Side-chain swaps in a nanobody against a bacterial YCII-related domain-containing protein

The target is a bacterial YCII-related domain-containing protein.

Target sequence: MPKYIYIYHGGSKPETEAEQQRVMAAWGAWMEDLGPKLADGGAPVGQSKTVTKDGVSDDGGANPISGYSMVEATDHDEAAKMAAGCPILDDGGTVEIAEILPM

Starting nanobody sequence: EVQVVESGGGLVQPGGSLRLSCAASGFTLGNPAYLVGWYRQAPGNQHERVAIIDWMGKTDYPDSVKGRFTISRDNAKNTGYLQMNSLKSEDTAVYYCAALFVFIPVFTYWGQGTQVTVSS

Co-folded model of the target and the binder:
């Protein structure tokens, strides 16, 4: 089954315990819905650095990553349908989706 | 509401064993969105992670307890466990079960803690 990386961008940090409970419940429900298609639950990430030939910047550019997961899906369109339920979309974030090419 | 409650602490002699329990409610152990961990805190110190288990059952331990502590879970009972063997006086601490949200670790829900005392 083809593998896709979900790269999360943005998202808001909840400020109250009620919002924390909502976010946890929403992510839990989505991850359960992905079920066996979830190849790697992933992780949040900290602040990015960018390395170029000219040096190191202490940021991830215009749209730094905030986390990742990996899924198996039949094709890119199915991976996108699966990502449409991601709670980050309700919290000001996005999911960037790319196939992990087989080696 | 996400909650975890510890039990099983107590007084034990060096070389002894204890099994701690972590009863979870408001979420299902084994859900990919959560990790379960055990932490301990002795007076005047920061929390030290002593065991973590992810949704796939992969475990991790610091060198200070590796080989002596074993984390596990029973999804049917929605309960995690920490088996502590070959206990030493330096293992004396309040032990906390924690539910960690995978993508924002600041969403750590701590139990109240259970005292483990290892003394001769």

All structures and binding outcomes here are computed predictions, and none is measured.

Trial 1 makes the swap F101E in the binder's CDR3 (numbering is sequential along each chain), replacing an aromatic ring with a carboxylate. The starting design is the reference, meaning the best design so far, and its placement on the target is too uncertain to assign contacts to Phe101 or any other residue. In silico, the variant's affinity declines. Glu101 cannot be placed either, but a charge may be a poor substitute for a nonpolar group here.

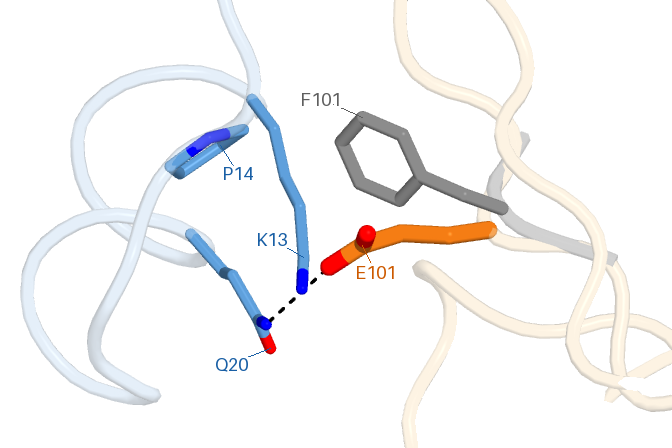
F101E near target Lys13, Pro14 and Gln20, with the old binder laid onto the new pose, the old side chain gray, the new one orange and target residues blue. The close-ups each come from a single predicted structure, whose polar contacts are dashed; the discussion ignores those that don't recur across predictions.

Trial 2, F107S, exchanges another CDR3 ring for a small hydroxyl side chain. Per the model, binding moves downward. The complex remains ill defined, so loss of nonpolar surface is only a tentative explanation.

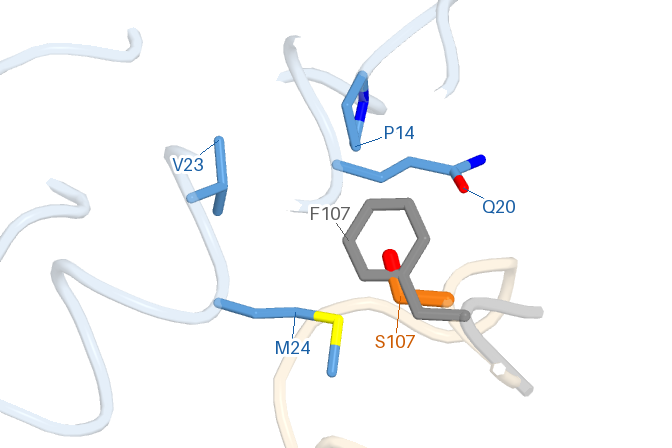
F107S with target Pro14, Gln20, Val23 and Met24.

Trial 3, W55T, replaces the indole of Trp55 in CDR2 with a small, branched, polar group. The swap appears neutral for predicted binding and is not kept. Thr55 makes no consistent contact with the target, and the indole seems dispensable in this background.

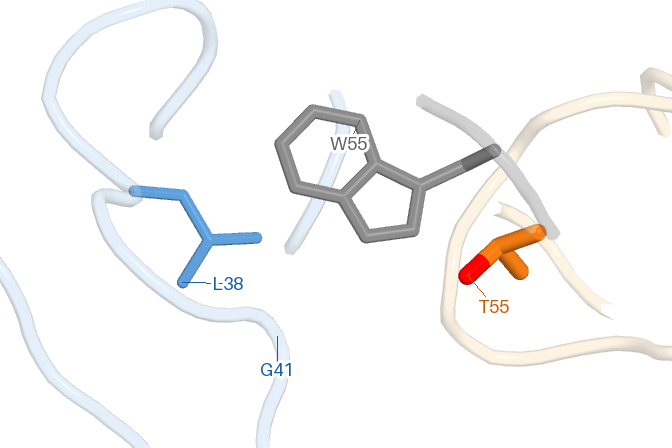
W55T with target Leu38 and Gly41.

Trial 4, Y109H, trades the phenol of Tyr109 in CDR3 for a smaller, more polar imidazole. The model suggests that this hinders recognition of the target. No reliable contacts are available to say why.

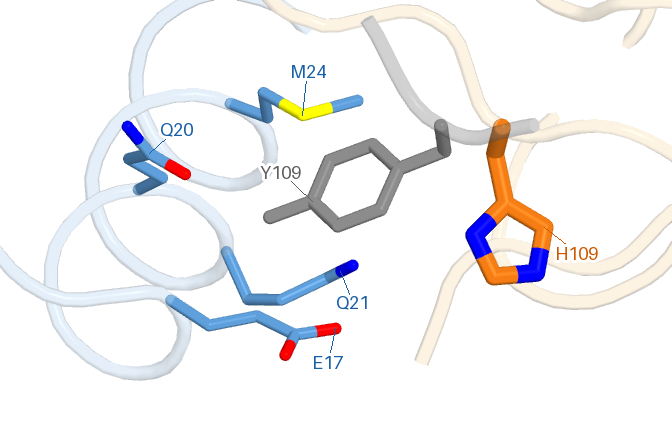
Y109H with target Glu17, Gln20, Gln21 and Met24.

Trial 5, F103W, enlarges the aromatic side chain of Phe103 in CDR3. It leaves the binder's predicted hold looser than that of the reference. The location of Trp103 is uncertain, though the position may have little room for added bulk.

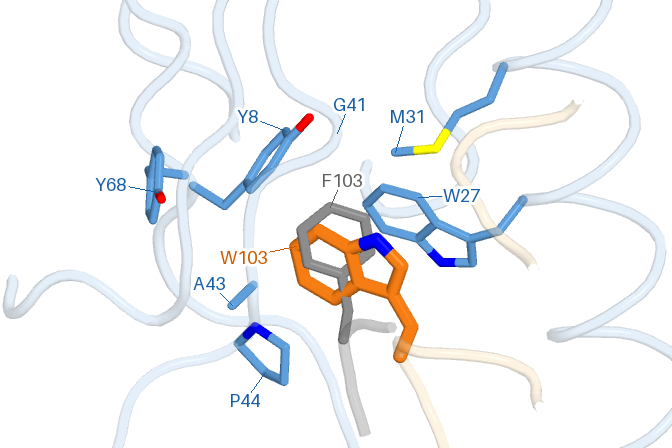
F103W with target residues including Tyr8, Trp27, Met31 and Tyr68.

Trial 6, F107V, keeps binder position 107 nonpolar but removes its ring. Taken on its own, the swap appears to disfavor binding in the model. Contacts are unresolved, but together with the serine result this suggests that size or shape matters here beyond hydrophobic character.

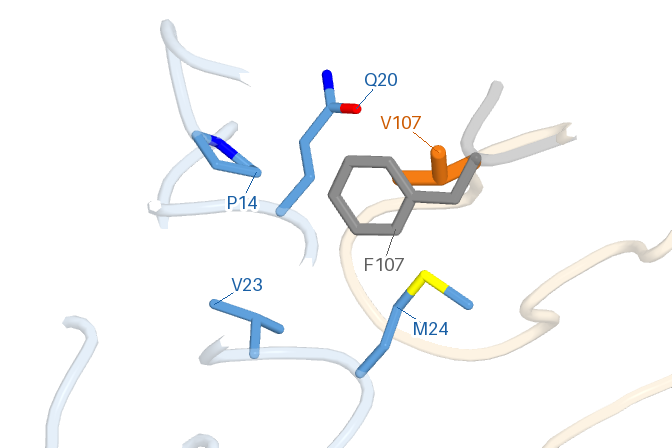
F107V beside target Pro14, Gln20, Val23 and Met24.

Trial 7, Y109N, puts a short amide in place of the binder's Tyr109. Computed affinity falls relative to the reference, again without a dependable structure. Histidine and asparagine can both form hydrogen bonds, so what they lack may be tyrosine's reach or broad ring.

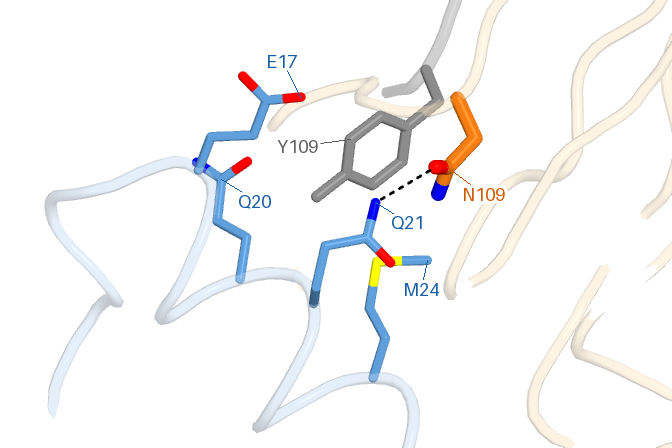
Y109N beside target Glu17, Gln20, Gln21 and Met24.

Trial 8, V106W, replaces the compact Val106 of CDR3 with a bulky indole. Modelled binding moves neither up nor down, and valine stays. The variant has no settled position on the target from which to explain this tolerance.

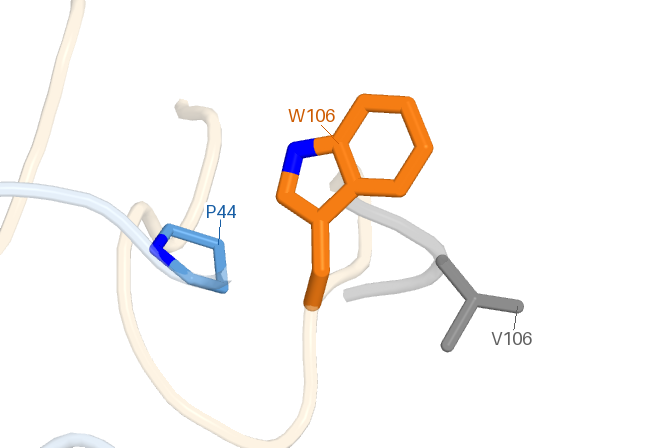
V106W near target Pro44, with the old binder laid onto the new pose.

Trial 9, F107T, substitutes a valine-shaped side chain bearing a hydroxyl for the binder's Phe107. In the prediction, it appears to compromise binding. Its contacts are unknown, but serine, valine and threonine all fall short despite differing polarity, which points to the missing large ring.

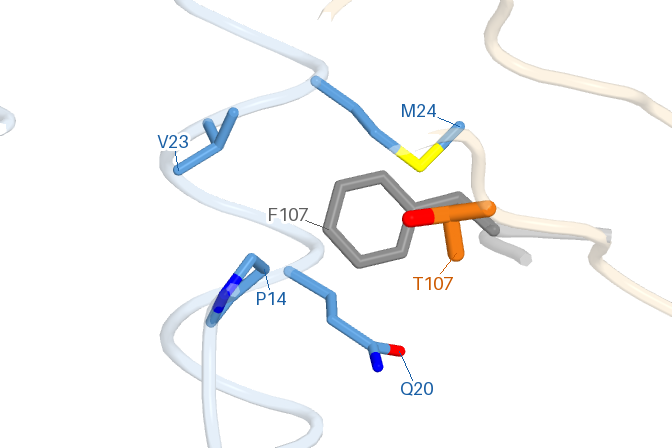
F107T near target Pro14, Gln20, Val23 and Met24.

Trial 10, V106D, introduces a negative charge in place of the binder's nonpolar Val106. The model suggests no real effect on recognition, and the swap is set aside. Although Asp106 cannot be located reliably, tolerance of both bulk and charge implies that little depends on this side chain in the starting design.

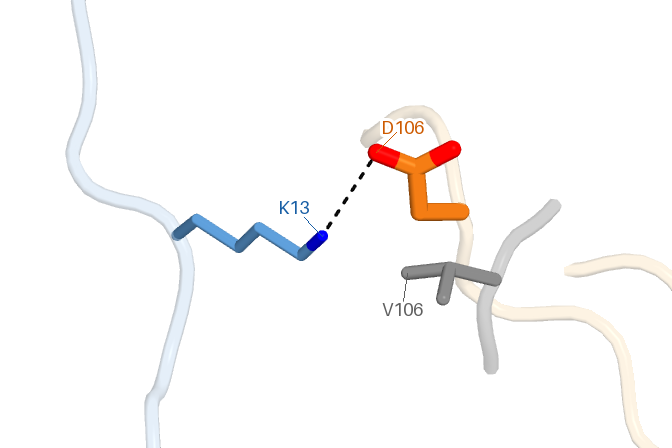
V106D with target Lys13.

Trial 11, P32I, replaces the cyclic Pro32 of CDR1 with a branched aliphatic residue. The binder's hold on the target is predicted to loosen. Proline restricts the backbone and may help shape this loop, but the structures are too uncertain to confirm it.

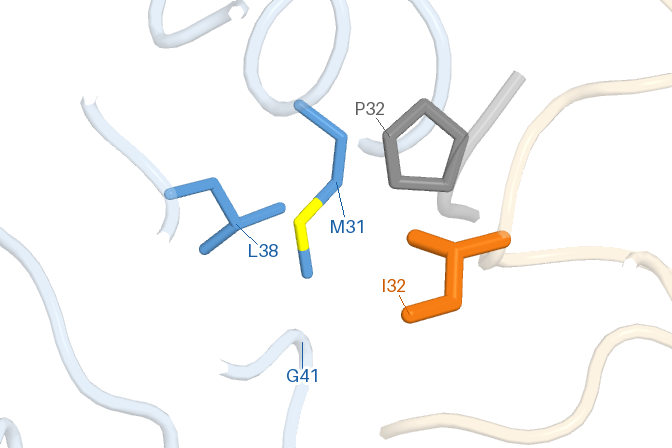
P32I with target Met31, Leu38 and Gly41.

Trial 12, Y34G, removes the whole side chain of Tyr34 in CDR1. By itself, this is predicted to disfavor binding. With no trustworthy contacts, lost packing and a more flexible backbone are both possible causes.

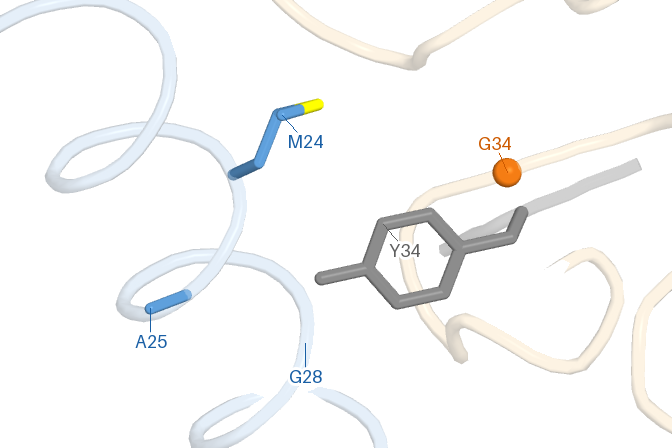
Y34G with target Met24, Ala25 and Gly28.

Trial 13, F103G, removes the whole side chain of Phe103 in CDR3, whose contacts in the reference are undefined. In silico, affinity improves greatly, and the variant becomes the reference. The binder now adopts a well-defined pose in which the Gly103 backbone hydrogen-bonds to target Ser66. Since tryptophan does worse than phenylalanine and glycine far better, a ring here probably obstructs the loop's approach. Glycine may also permit a backbone turn that larger residues resist.

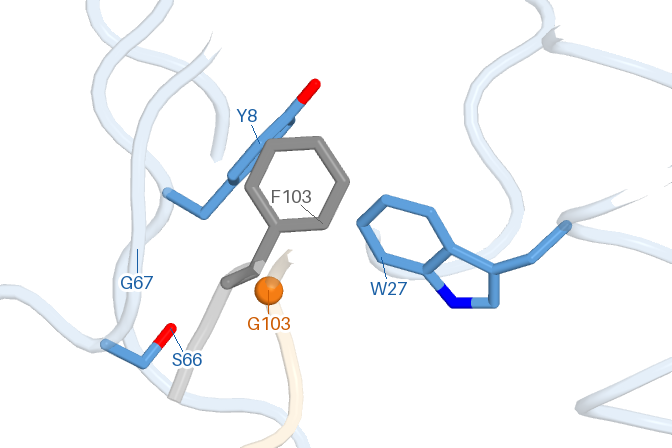
F103G near target Tyr8, Trp27, Ser66 and Gly67, with the old binder laid onto the new pose.

Trial 14, L35W, enlarges Leu35 of CDR1, which in the new reference only grazes target Gly42, Ala43 and Pro44. Per the model, binding moves sharply downward, and leucine is retained. The variant no longer docks in a definite way. The light contact of leucine probably does not signal spare room, and a rigid indole may collide with this target loop.

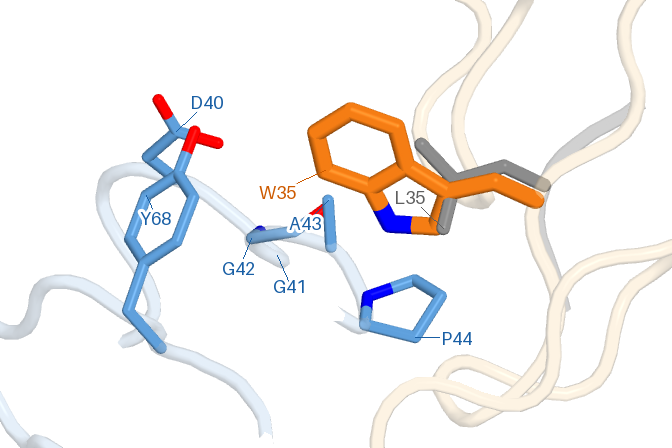
L35W near target Asp40 through Pro44 and Tyr68, with the variant laid onto the earlier design's pose.

Trial 15, F101L, puts a smaller aliphatic side chain in place of the binder's Phe101, which rests against Met24 and Trp27 on a target helix. The swap appears to boost predicted binding and joins Gly103 in the reference. Leu101 keeps both partners. Elsewhere, binder Val2 gains packing against target Gln21 and Met24 and a backbone hydrogen bond to Gln21, while binder Asp54 moves away from the like charge of target Asp40. Hydrogen bonds are lost between the binder's Gly26 backbone and target Gln21, and between binder Asn31 and the target's Met24 backbone. Given the earlier glutamate result, the site seems to prefer a nonpolar group, and leucine may let the binder settle more comfortably along the helix.

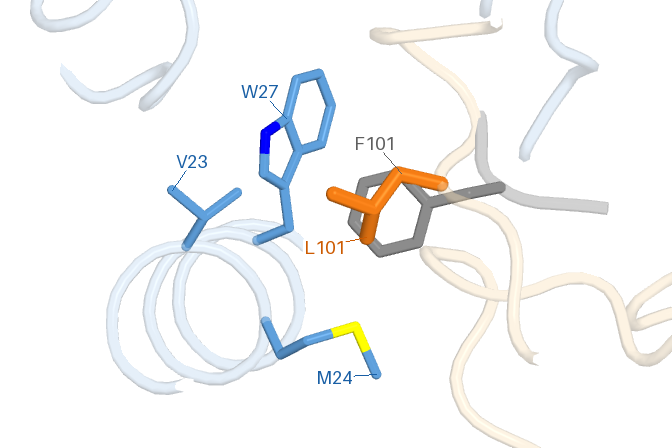
F101L with target Val23, Met24 and Trp27.

Trial 16, T108D, places a carboxylate at Thr108 of CDR3, a residue with no persistent target contact. The model suggests that this hinders recognition, so threonine stays. Asp108 does not engage the target either, and the contacts leave the decline unexplained.

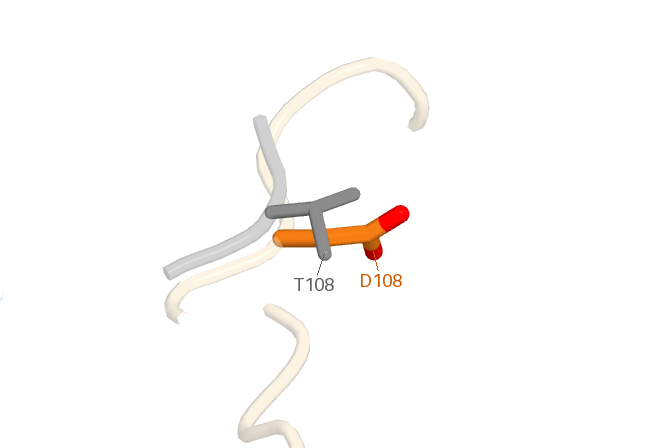
T108D, with no target residue close enough to be drawn.

Trial 17, Y34L, shortens the binder's Tyr34, which lies against target Met24 and Gly28 and hydrogen-bonds to their backbones. The swap leaves the predicted hold tighter and is carried into the reference. Leu34 merely brushes Met24, but binder Asn31 shifts its hydrogen bond from the backbone of target Gly28 to that of Met24, and binder Gly26 regains its backbone bond to target Gln21. Binder Val2 gains contact with target Glu17 while losing its bond to Gln21 and its packing against Met24. The benefit may therefore come from how neighboring residues settle. Glycine is unfavorable here, albeit in the starting background, so a medium-sized side chain may support the loop without crowding the helix.

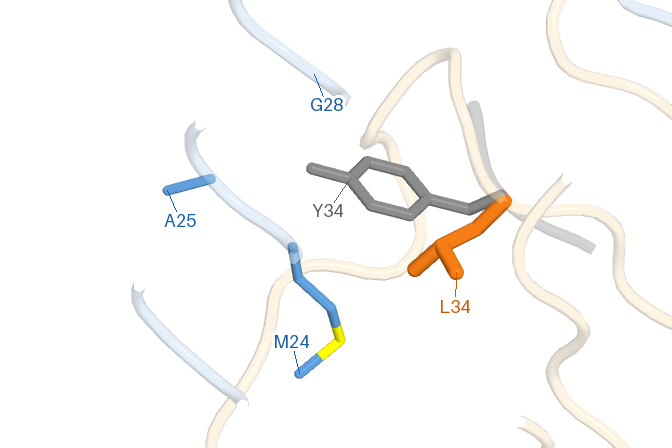
Y34L beside target Met24, Ala25 and Gly28.

Trial 18, M56R, places a long, positively charged side chain at Met56 of CDR2, which has no stable partner on the target. Taken on its own, the swap appears neutral for modelled binding and is not adopted. Arg56 hydrogen-bonds to the backbone of target Leu38, while binder Leu35 loses its packing against target Ala43. These changes may offset each other, or the new bond may offer little advantage over bonding to water.

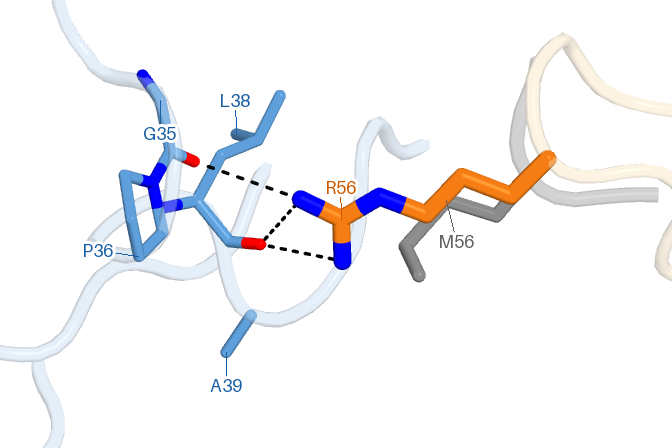
M56R with target Gly35, Pro36, Leu38 and Ala39.

The best design overall carries F103G, F101L and Y34L. Its predicted binding is far better than that of the start, and its interface is modelled with confidence.

Final sequence: EVQVVESGGGLVQPGGSLRLSCAASGFTLGNPALLVGWYRQAPGNQHERVAIIDWMGKTDYPDSVKGRFTISRDNAKNTGYLQMNSLKSEDTAVYYCAALLVGIPVFTYWGQGTQVTVSS

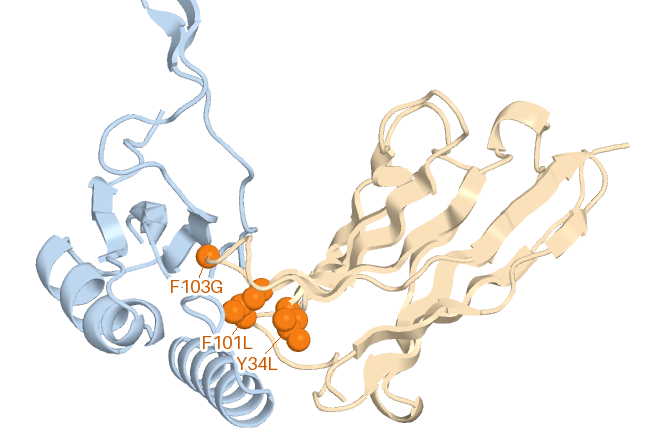
The whole final complex, with the target pale blue, the binder pale orange and the side chains that differ from the start as orange spheres.

The predictions favor a largely nonpolar interface led by CDR3. Binder Leu101 sits against target Trp27, and binder Val102 fits among target Tyr8, Met31 and Gly41 through Ala43. Binder Ile104 meets target Gly11, Ser12 and Trp27, while binder Leu100 and Pro105 cover target Pro44. Among the residues tried, glycine is strongly preferred at binder position 103, where the backbone bonds to target Ser66, and leucine is preferred at 101. Large aromatic residues are favored at 107 and 109. Phe107 spans target Lys13, Pro14, Gln20, Val23 and Met24, and Tyr109 lies against Lys13 and Met24 while hydrogen-bonding to Gln20.

In CDR1, the predictions favor proline at 32 against target Gly28, Met31 and Glu32, with medium-sized aliphatic residues at 34 and 35. Hydrogen bonds from binder Val2, Gly26 and Asn31 run along the same target helix. The changes to avoid, according to the model, are rings at binder position 103, tryptophan at 35, negative charge at 101 or 108, smaller residues at 107 or 109, isoleucine at 32 and glycine at 34. Positions 55, 56 and 106 tolerate the swaps tried but gain nothing from them. Overall, the predictions favor side chains sized to let the loops sit close to the target, and an added hydrogen bond does not by itself ensure a better design.